# Shaping a minibinder against a DUF4440 protein

Our target is a protein from Alphaproteobacteria that contains DUF4440, a domain of unknown function, and the sequence shown may cover just that domain. The site is a largely nonpolar surface made of a proline-rich loop, a short helix with the loop that follows it, and neighboring strands.

Target sequence: MDDDRVWSFEESLWTADAEHYRESIDDECLMVLPTPPFVMSGAQAIEAVASTPRWSSVELTERQVARPQEGLIVVAYRARAEKDGESYEAHCTSTYRWLAHEVWRVVQHQQTPPLTSTVG

Starting binder, 90 residues: SEYEKLSEEEKRMYRFAALQLNALAEYLGLPAPFDKNGKVLKKGASKAEFEKIAAAYEEIMERGGPQFFPNKAQREKIYSAAVEDWLAAQ

In silico complex, binder last:
Amino acid sequence: MDDDRVWSFEESLWTADAEHYRESIDDECLMVLPTPPFVMSGAQAIEAVASTPRWSSVELTERQVARPQEGLIVVAYRARAEKDGESYEAHCTSTYRWLAHEVWRVVQHQQTPPLTSTVG
Amino acid sequence: SEYEKLSEEEKRMYRFAALQLNALAEYLGLPAPFDKNGKVLKKGASKAEFEKIAAAYEEIMERGGPQFFPNKAQREKIYSAAVEDWLAAQ
């Protein structure tokens, strides 16, 4: 998966529908999020997404891609997302593993919002 | 109960909020206020313990954005419903 596809895929995890999210998340995925329950399995994240509106937009900046071995991609970036006129910002990571031809799934995701909440 | 007044989609959000409050209770070393299905545990947390859990929830959610809720207003509605039901069951 080339870098352009990596960033399109990462963006889609924020904005695309719940069915896309379910197809993109690995059964063994772990996530760390800044709100309870803080640590979520892929199954818990899929269920949570199924009952919530997706982000209407996201901007990914400070983007970096690492390929530490074949079949493994690590991304780091800054997200600025919007939903229903409310904004959210975090520095994030995701890790993808290769499963089959043109099939990659998320095995790790983490969001770290800024320590200050003022005009972020 | 406030739960019974919610739409089906709002009921799912309520059960998620109950899970969040239970996770905070565990983080704080306090008894869970709800069961695994989001029903109030009548003899789970004390009122003083629940107040600590609720205060932590309010602080964290104020900083965390809308996340798994449509917006702040919906989150506050759902959270208030869960708090009200917990208080009513004591």

All the structures and effects on binding we discuss come from computer prediction, with no laboratory measurement behind them.

The binder has three helices. In the first, F16 rests on the target's P37, M40 and A48, while Q20 hydrogen-bonds to the backbone of the target's P36. From the second, I60 meets the target's T35 and F38. The loop after it places F68 against the target's L33, M40 and A48.

We compare each variant with the parent, the leading design at that moment. Substitutions always refer to the binder.

## F68M

F68M is predicted to be neutral, so the parent stays. In this loop position, methionine keeps the phenylalanine's contact with the target's A48 and trades L33 and M40 for T52. The binder's M13 and F16 pick up contacts around the target's S51 to P53, while others fade. The gains and losses seem to balance.

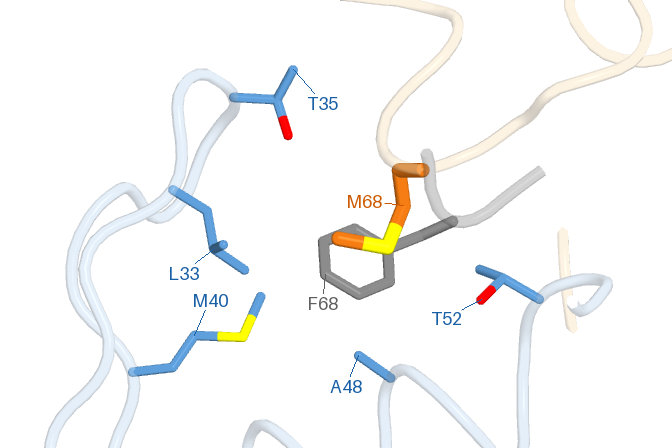
F68M beside the target's L33, M40, A48 and T52, with the old side chain gray, the new one orange and target residues blue. Throughout, dashed lines are the polar contacts of just the one model drawn; the text follows the consensus of the predictions, so the two can differ.

## A23V, G64V and F68L

Together, A23V, G64V and F68L are computed to be strongly unfavorable. In the parent, A23 of the first helix sits against the target's P37, G64 of the second grazes T35 and Y88, and F68 covers the nonpolar patch around M40. The variant has no reliable placement on the target. Branched valines could crowd the close approaches, but we cannot single out any substitution.

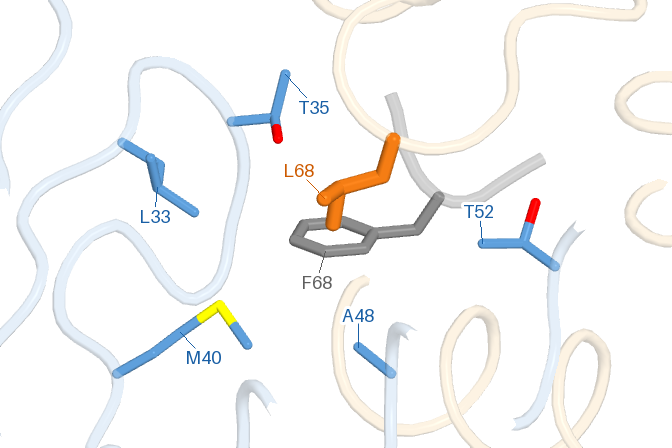
F68L with the target's L33, T35, M40, A48 and T52.

## M61Q

With M61Q, the design is predicted to bind about as well as the parent, which we keep. Methionine in the second helix leans on the target's T35, whereas glutamine finds no lasting partner. The binder shifts, gaining hydrogen bonds to the backbone of the target's A50 and S51 and losing those to K83. The methionine contact appears dispensable.

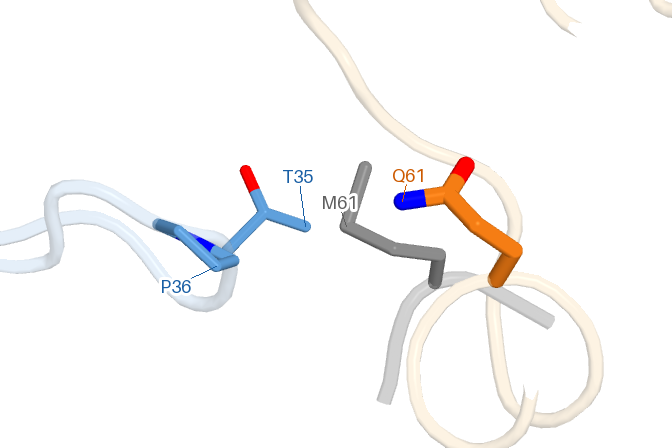
M61Q near the target's T35 and P36.

## Q20F

Q20F is predicted to be severely damaging. This first-helix glutamine lies against the target's P36 and hydrogen-bonds to its backbone; with phenylalanine, no dependable complex emerges. A proline backbone offers a carbonyl oxygen, to which an amide can donate a hydrogen bond and a phenyl ring cannot. The lost bond, the added bulk or both may be responsible.

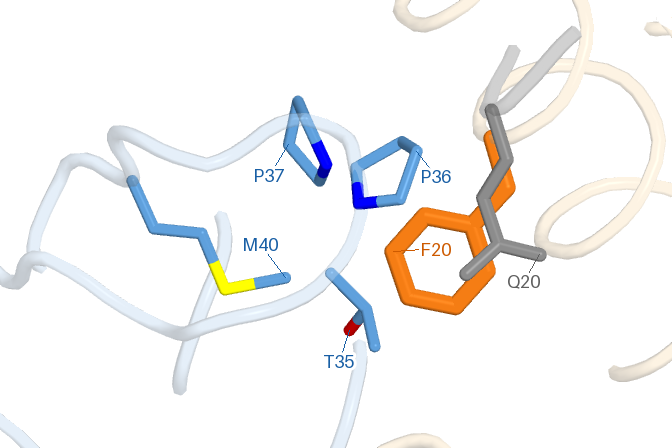
Q20F beside the target's T35, P36, P37 and M40.

## E9K

E9K is predicted to be tolerated, without a gain, and is not kept. Glutamate and lysine alike only brush the target's S51 from the first helix. Charge seems to matter little at this edge of the interface.

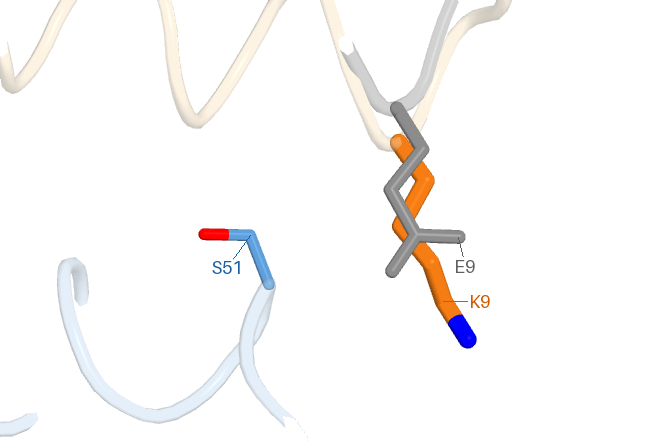
E9K and the target's S51.

## G64A

G64A is computed to be favorable and becomes the parent. Where glycine only skims the target's T35 and Y88, the new methyl group settles against P34. The binder also moves: M13 reaches the target's P53 and F16 reaches S51 and T52, while backbone hydrogen bonds to K83 go. Alanine plausibly helps by filling a small gap and by stabilizing the second helix.

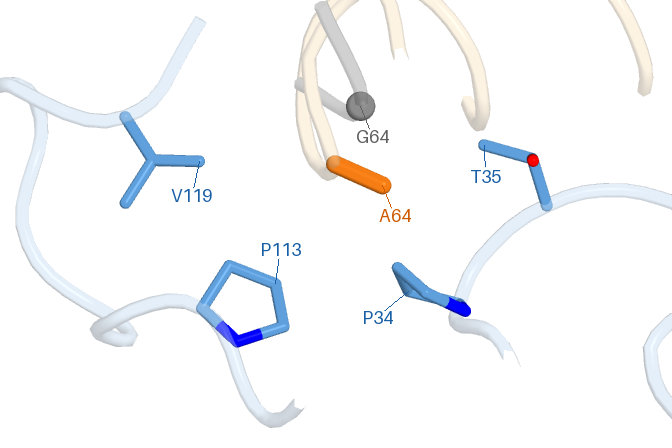
G64A with the target's P34, T35, P113 and V119.

## R12Y

The R12Y variant is predicted to bind far worse. Like arginine, tyrosine rests on the target's S51 from the first helix, and it even adds a hydrogen bond to the backbone of E47. However, the binder's F16 loses the target's S51, and F68 loses T52. The rigid ring may disturb its neighbors by more than the new bond repays.

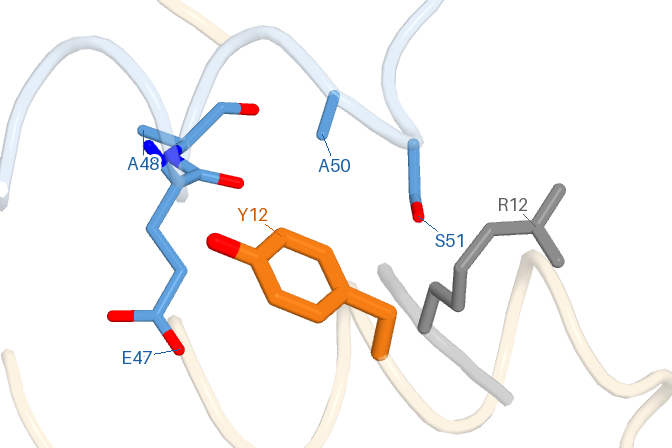
R12Y beside the target's E47, A48, A50 and S51.

## F68S

F68S is predicted to be beneficial, and we carry it forward with G64A. Phenylalanine here covers the target's L33, M40, A48 and T52. Serine gives up that coverage and hydrogen-bonds to the target's T35, while the binder's F16 moves onto M40. The polar bond and the neighbor's adjustment may together outweigh the missing ring.

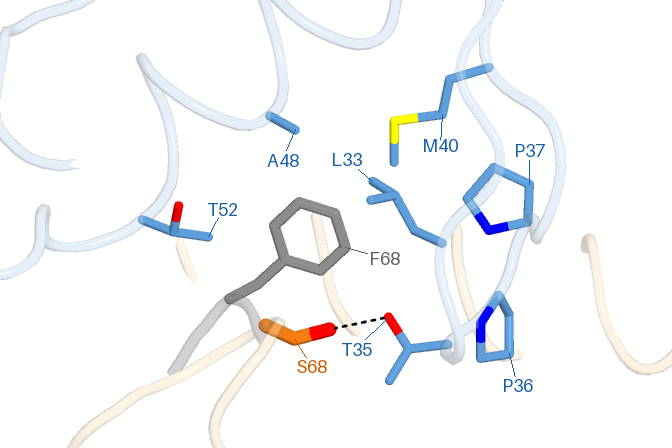
F68S amid the target's L33, T35, M40, A48 and T52.

## F16M, Y57M and Q74E

The combination of F16M, Y57M and Q74E is computed to be unfavorable. F16 spans the target's M40, A48, S51 and T52, of which methionine retains only A48. In the second helix, M57 sits more firmly on the target's P36 than tyrosine does, and in the third, residue 74 stays marginal to P53. Reduced coverage at 16 is a possible cause, but this variant cannot separate the substitutions.

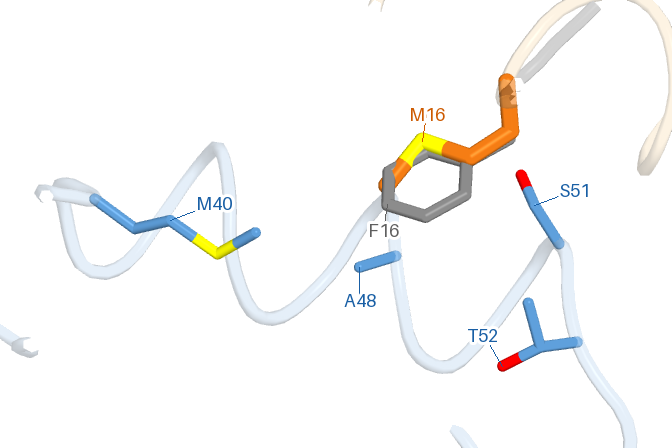
F16M with the target's M40, A48, S51 and T52.

## A23S, E26K and Q67F

A23S, E26K and Q67F are jointly predicted to be highly deleterious. Serine preserves the alanine's contact with the target's P37, and first-helix position 26 has no consistent partner either way. In the loop, phenylalanine keeps the glutamine's contacts with the target's L33, P34 and Y88 and extends to Q111, but touches T35 without hydrogen-bonding to it. That missing bond may matter, although the other substitutions could contribute.

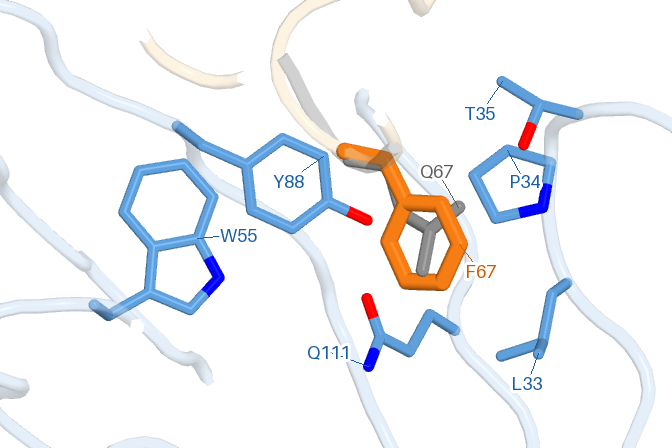
Q67F among the target's L33, P34, T35, Y88 and Q111.

## N71Q

For N71Q, the prediction is much worse binding. This loop asparagine hardly reaches the target's D84 and E86. The longer glutamine meets P53 and K83 and makes a backbone hydrogen bond to E86. Meanwhile, the binder's I60 leaves the target's T35, and Q67 leaves L33 and P34. The new contacts seem to draw the binder off the proline-rich loop.

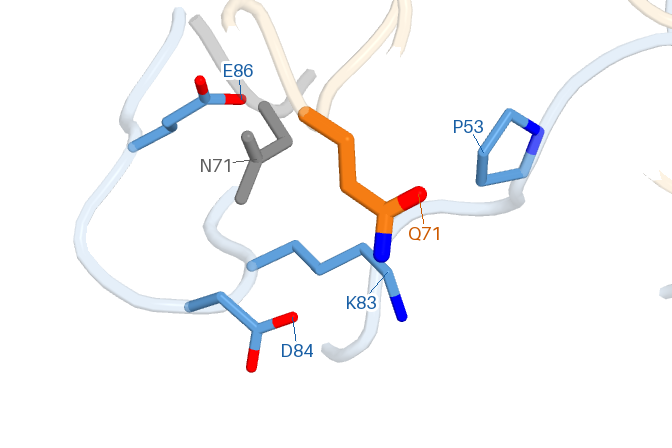
N71Q with the target's P53, K83, D84 and E86.

## Q74E

On its own, Q74E is predicted to be very damaging. The third-helix glutamine only skirts the target's P53, yet with glutamate the binder cannot be placed with confidence. The contacts do not explain this. It does warn us against blaming F16M for the earlier combination, which also carries Q74E.

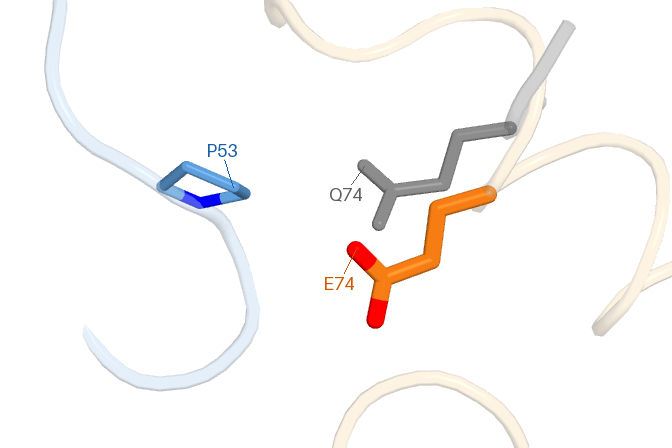
Q74E near the target's P53.

## P70L

P70L is computed to be markedly unfavorable. Proline nestles among the target's P53, W55 and K83, while leucine reaches only T52. The binder's P66 gains contacts, but R12 and F16 lose the target's S51, and M13 loses P53. Proline restricts the backbone, so replacing it probably changes the shape of the loop as well as the local fit.

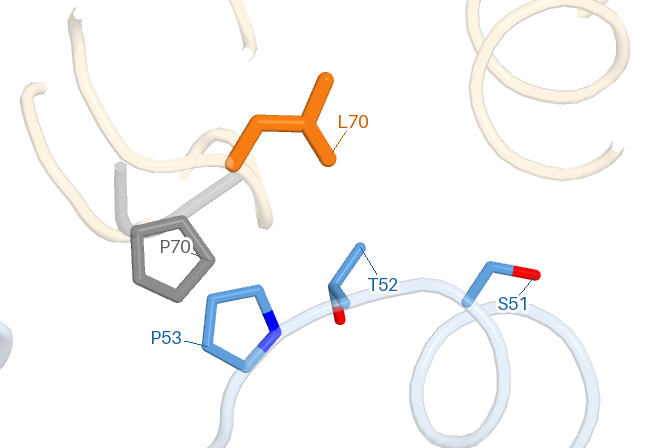
P70L with the target's S51, T52 and P53, the old binder overlaid on the new pose.

## F69L

F69L is predicted to bind much worse than the parent. The loop phenylalanine lies on the target's T52, whereas leucine just grazes T35 and W55. Although some contacts form elsewhere, the binder's I60, A64 and Q67 lose the target's T35, P34 and L33, respectively. The ring may brace the binder in a position that serves those residues.

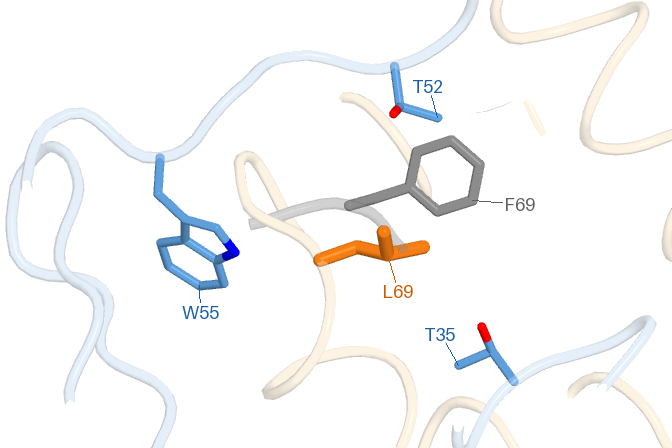
F69L beside the target's T35, T52 and W55.

## R12K, E58G and S68W

R12K, E58G and S68W together are predicted to be advantageous, and all three join G64A in the new parent. Lysine keeps the arginine's contact with the target's S51, and second-helix position 58 stays out of regular contact. Tryptophan exchanges the serine's hydrogen bond to the target's T35 for broad coverage of L33, M40, A48, V49 and T52. A large indole suits such a nonpolar patch and is a plausible source of the gain, though no variant tests it alone.

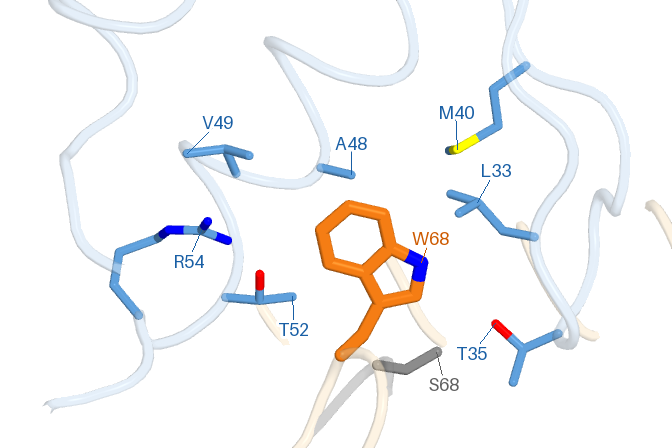
S68W among the target's L33, M40, A48, V49 and T52.

## Q74E with tryptophan at 68

In this parent, Q74E is predicted to be deleterious, though less sharply than before. Both side chains only brush the target's P53. The binder's Q67 gains a hydrogen bond to the target's Q111, but F16 loses M40, P66 loses Y88 and W68 loses V49. The negative charge may act indirectly, since nothing changes in this residue's own contacts.

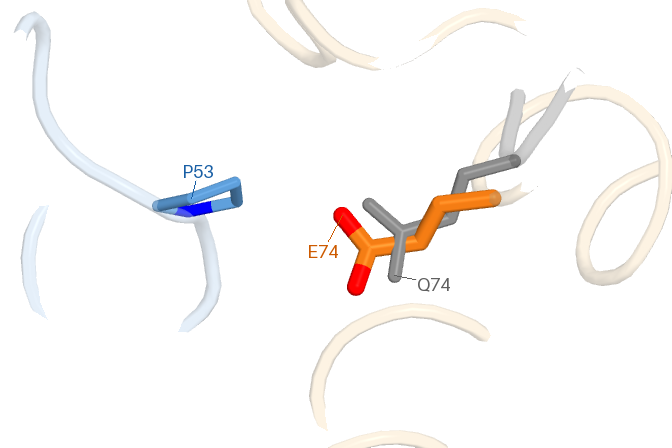
Q74E in the W68 parent, with the target's P53.

## L24F, A64D and P70G

Combining L24F, A64D and P70G is computed to be very unfavorable. In the parent, first-helix L24 touches the target's P36 and F38, A64 touches P34, and P70 touches P53, W55 and K83. The variant yields no trustworthy arrangement. Added bulk, a charge against a proline ring and a looser loop are all possible causes that we cannot tell apart.

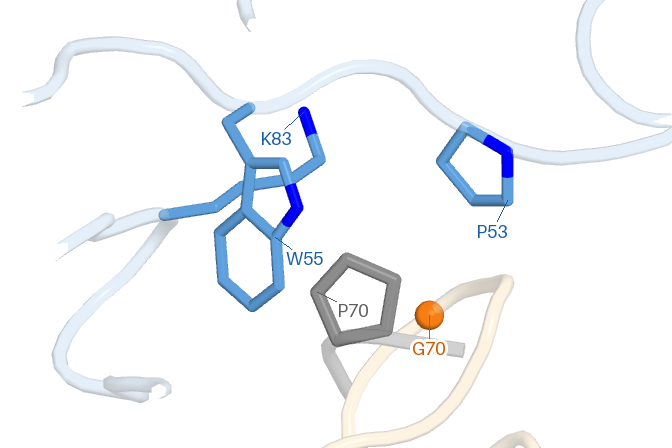
P70G with the target's P53, W55 and K83, the variant overlaid on the parent's pose.

## A82V

A82V is predicted to be neutral, and the parent stands. Neither side chain at this third-helix position engages the target consistently. The binder's F69 loses the target's T52 with no evident cost, which suggests that the effect of F69L involves more than that contact.

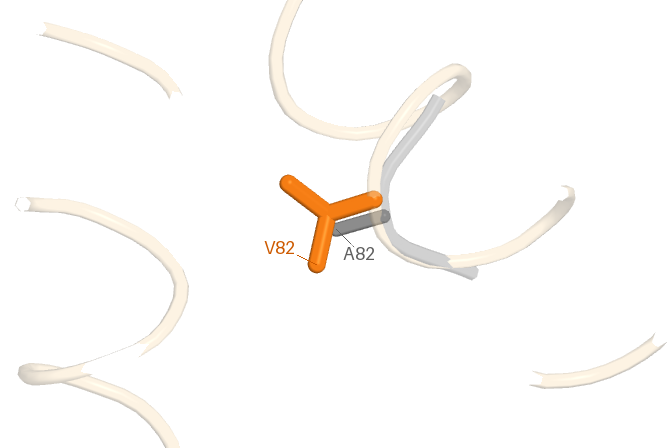
A82V, with no target residue close enough to be drawn.

## What this target asks of a binder

The best design overall carries R12K, E58G, G64A and F68W, the last reached by way of serine. It is predicted to bind far better than the starting design, with a confidently modelled interface.

Final sequence: SEYEKLSEEEKKMYRFAALQLNALAEYLGLPAPFDKNGKVLKKGASKAEFEKIAAAYGEIMERAGPQWFPNKAQREKIYSAAVEDWLAAQ

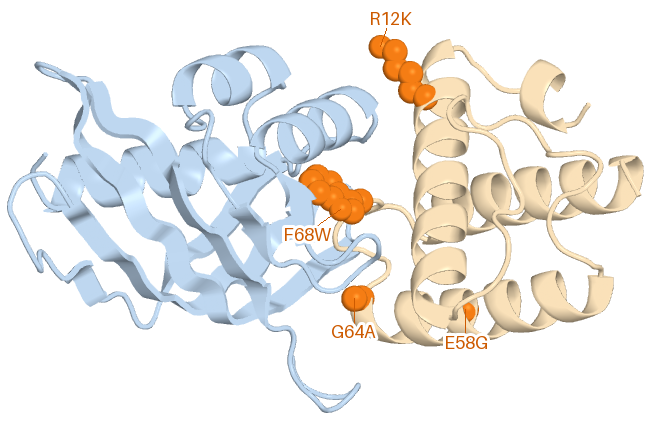
The final complex, with the target pale blue, the binder pale orange and the side chains that differ from the start as orange spheres.

Along the target's proline-rich loop, the predictions favor a close nonpolar fit with well-placed hydrogen bonds. The binder's Q20 bonds to the target's T35 and the backbone of P36, and Q67 also bonds to T35. Around them, a small alanine at 64 fits the target's P34, while A23, L24 and I60 cover the stretch from T35 to F38.

On the patch around the target's M40, A48 and T52, the leading design uses the aromatic rings of F16 and W68. Size alone is no guide at 68, since serine is also computed to improve on phenylalanine. In the same binder loop, the predictions favor keeping phenylalanine at 69, asparagine at 71 and proline at 70, which joins P66 against the target's W55. Long, flexible lysine or arginine suits position 12, beside the target's S51.

The predictions argue against aromatic rings at 12 and 20, leucine at 69 or 70, glutamine at 71 and glutamate at 74, while the changes tried at 9, 61 and 82 make little difference. Above all, they favor preserving the fit along the proline-rich loop over gaining extra contacts at the edge of the site.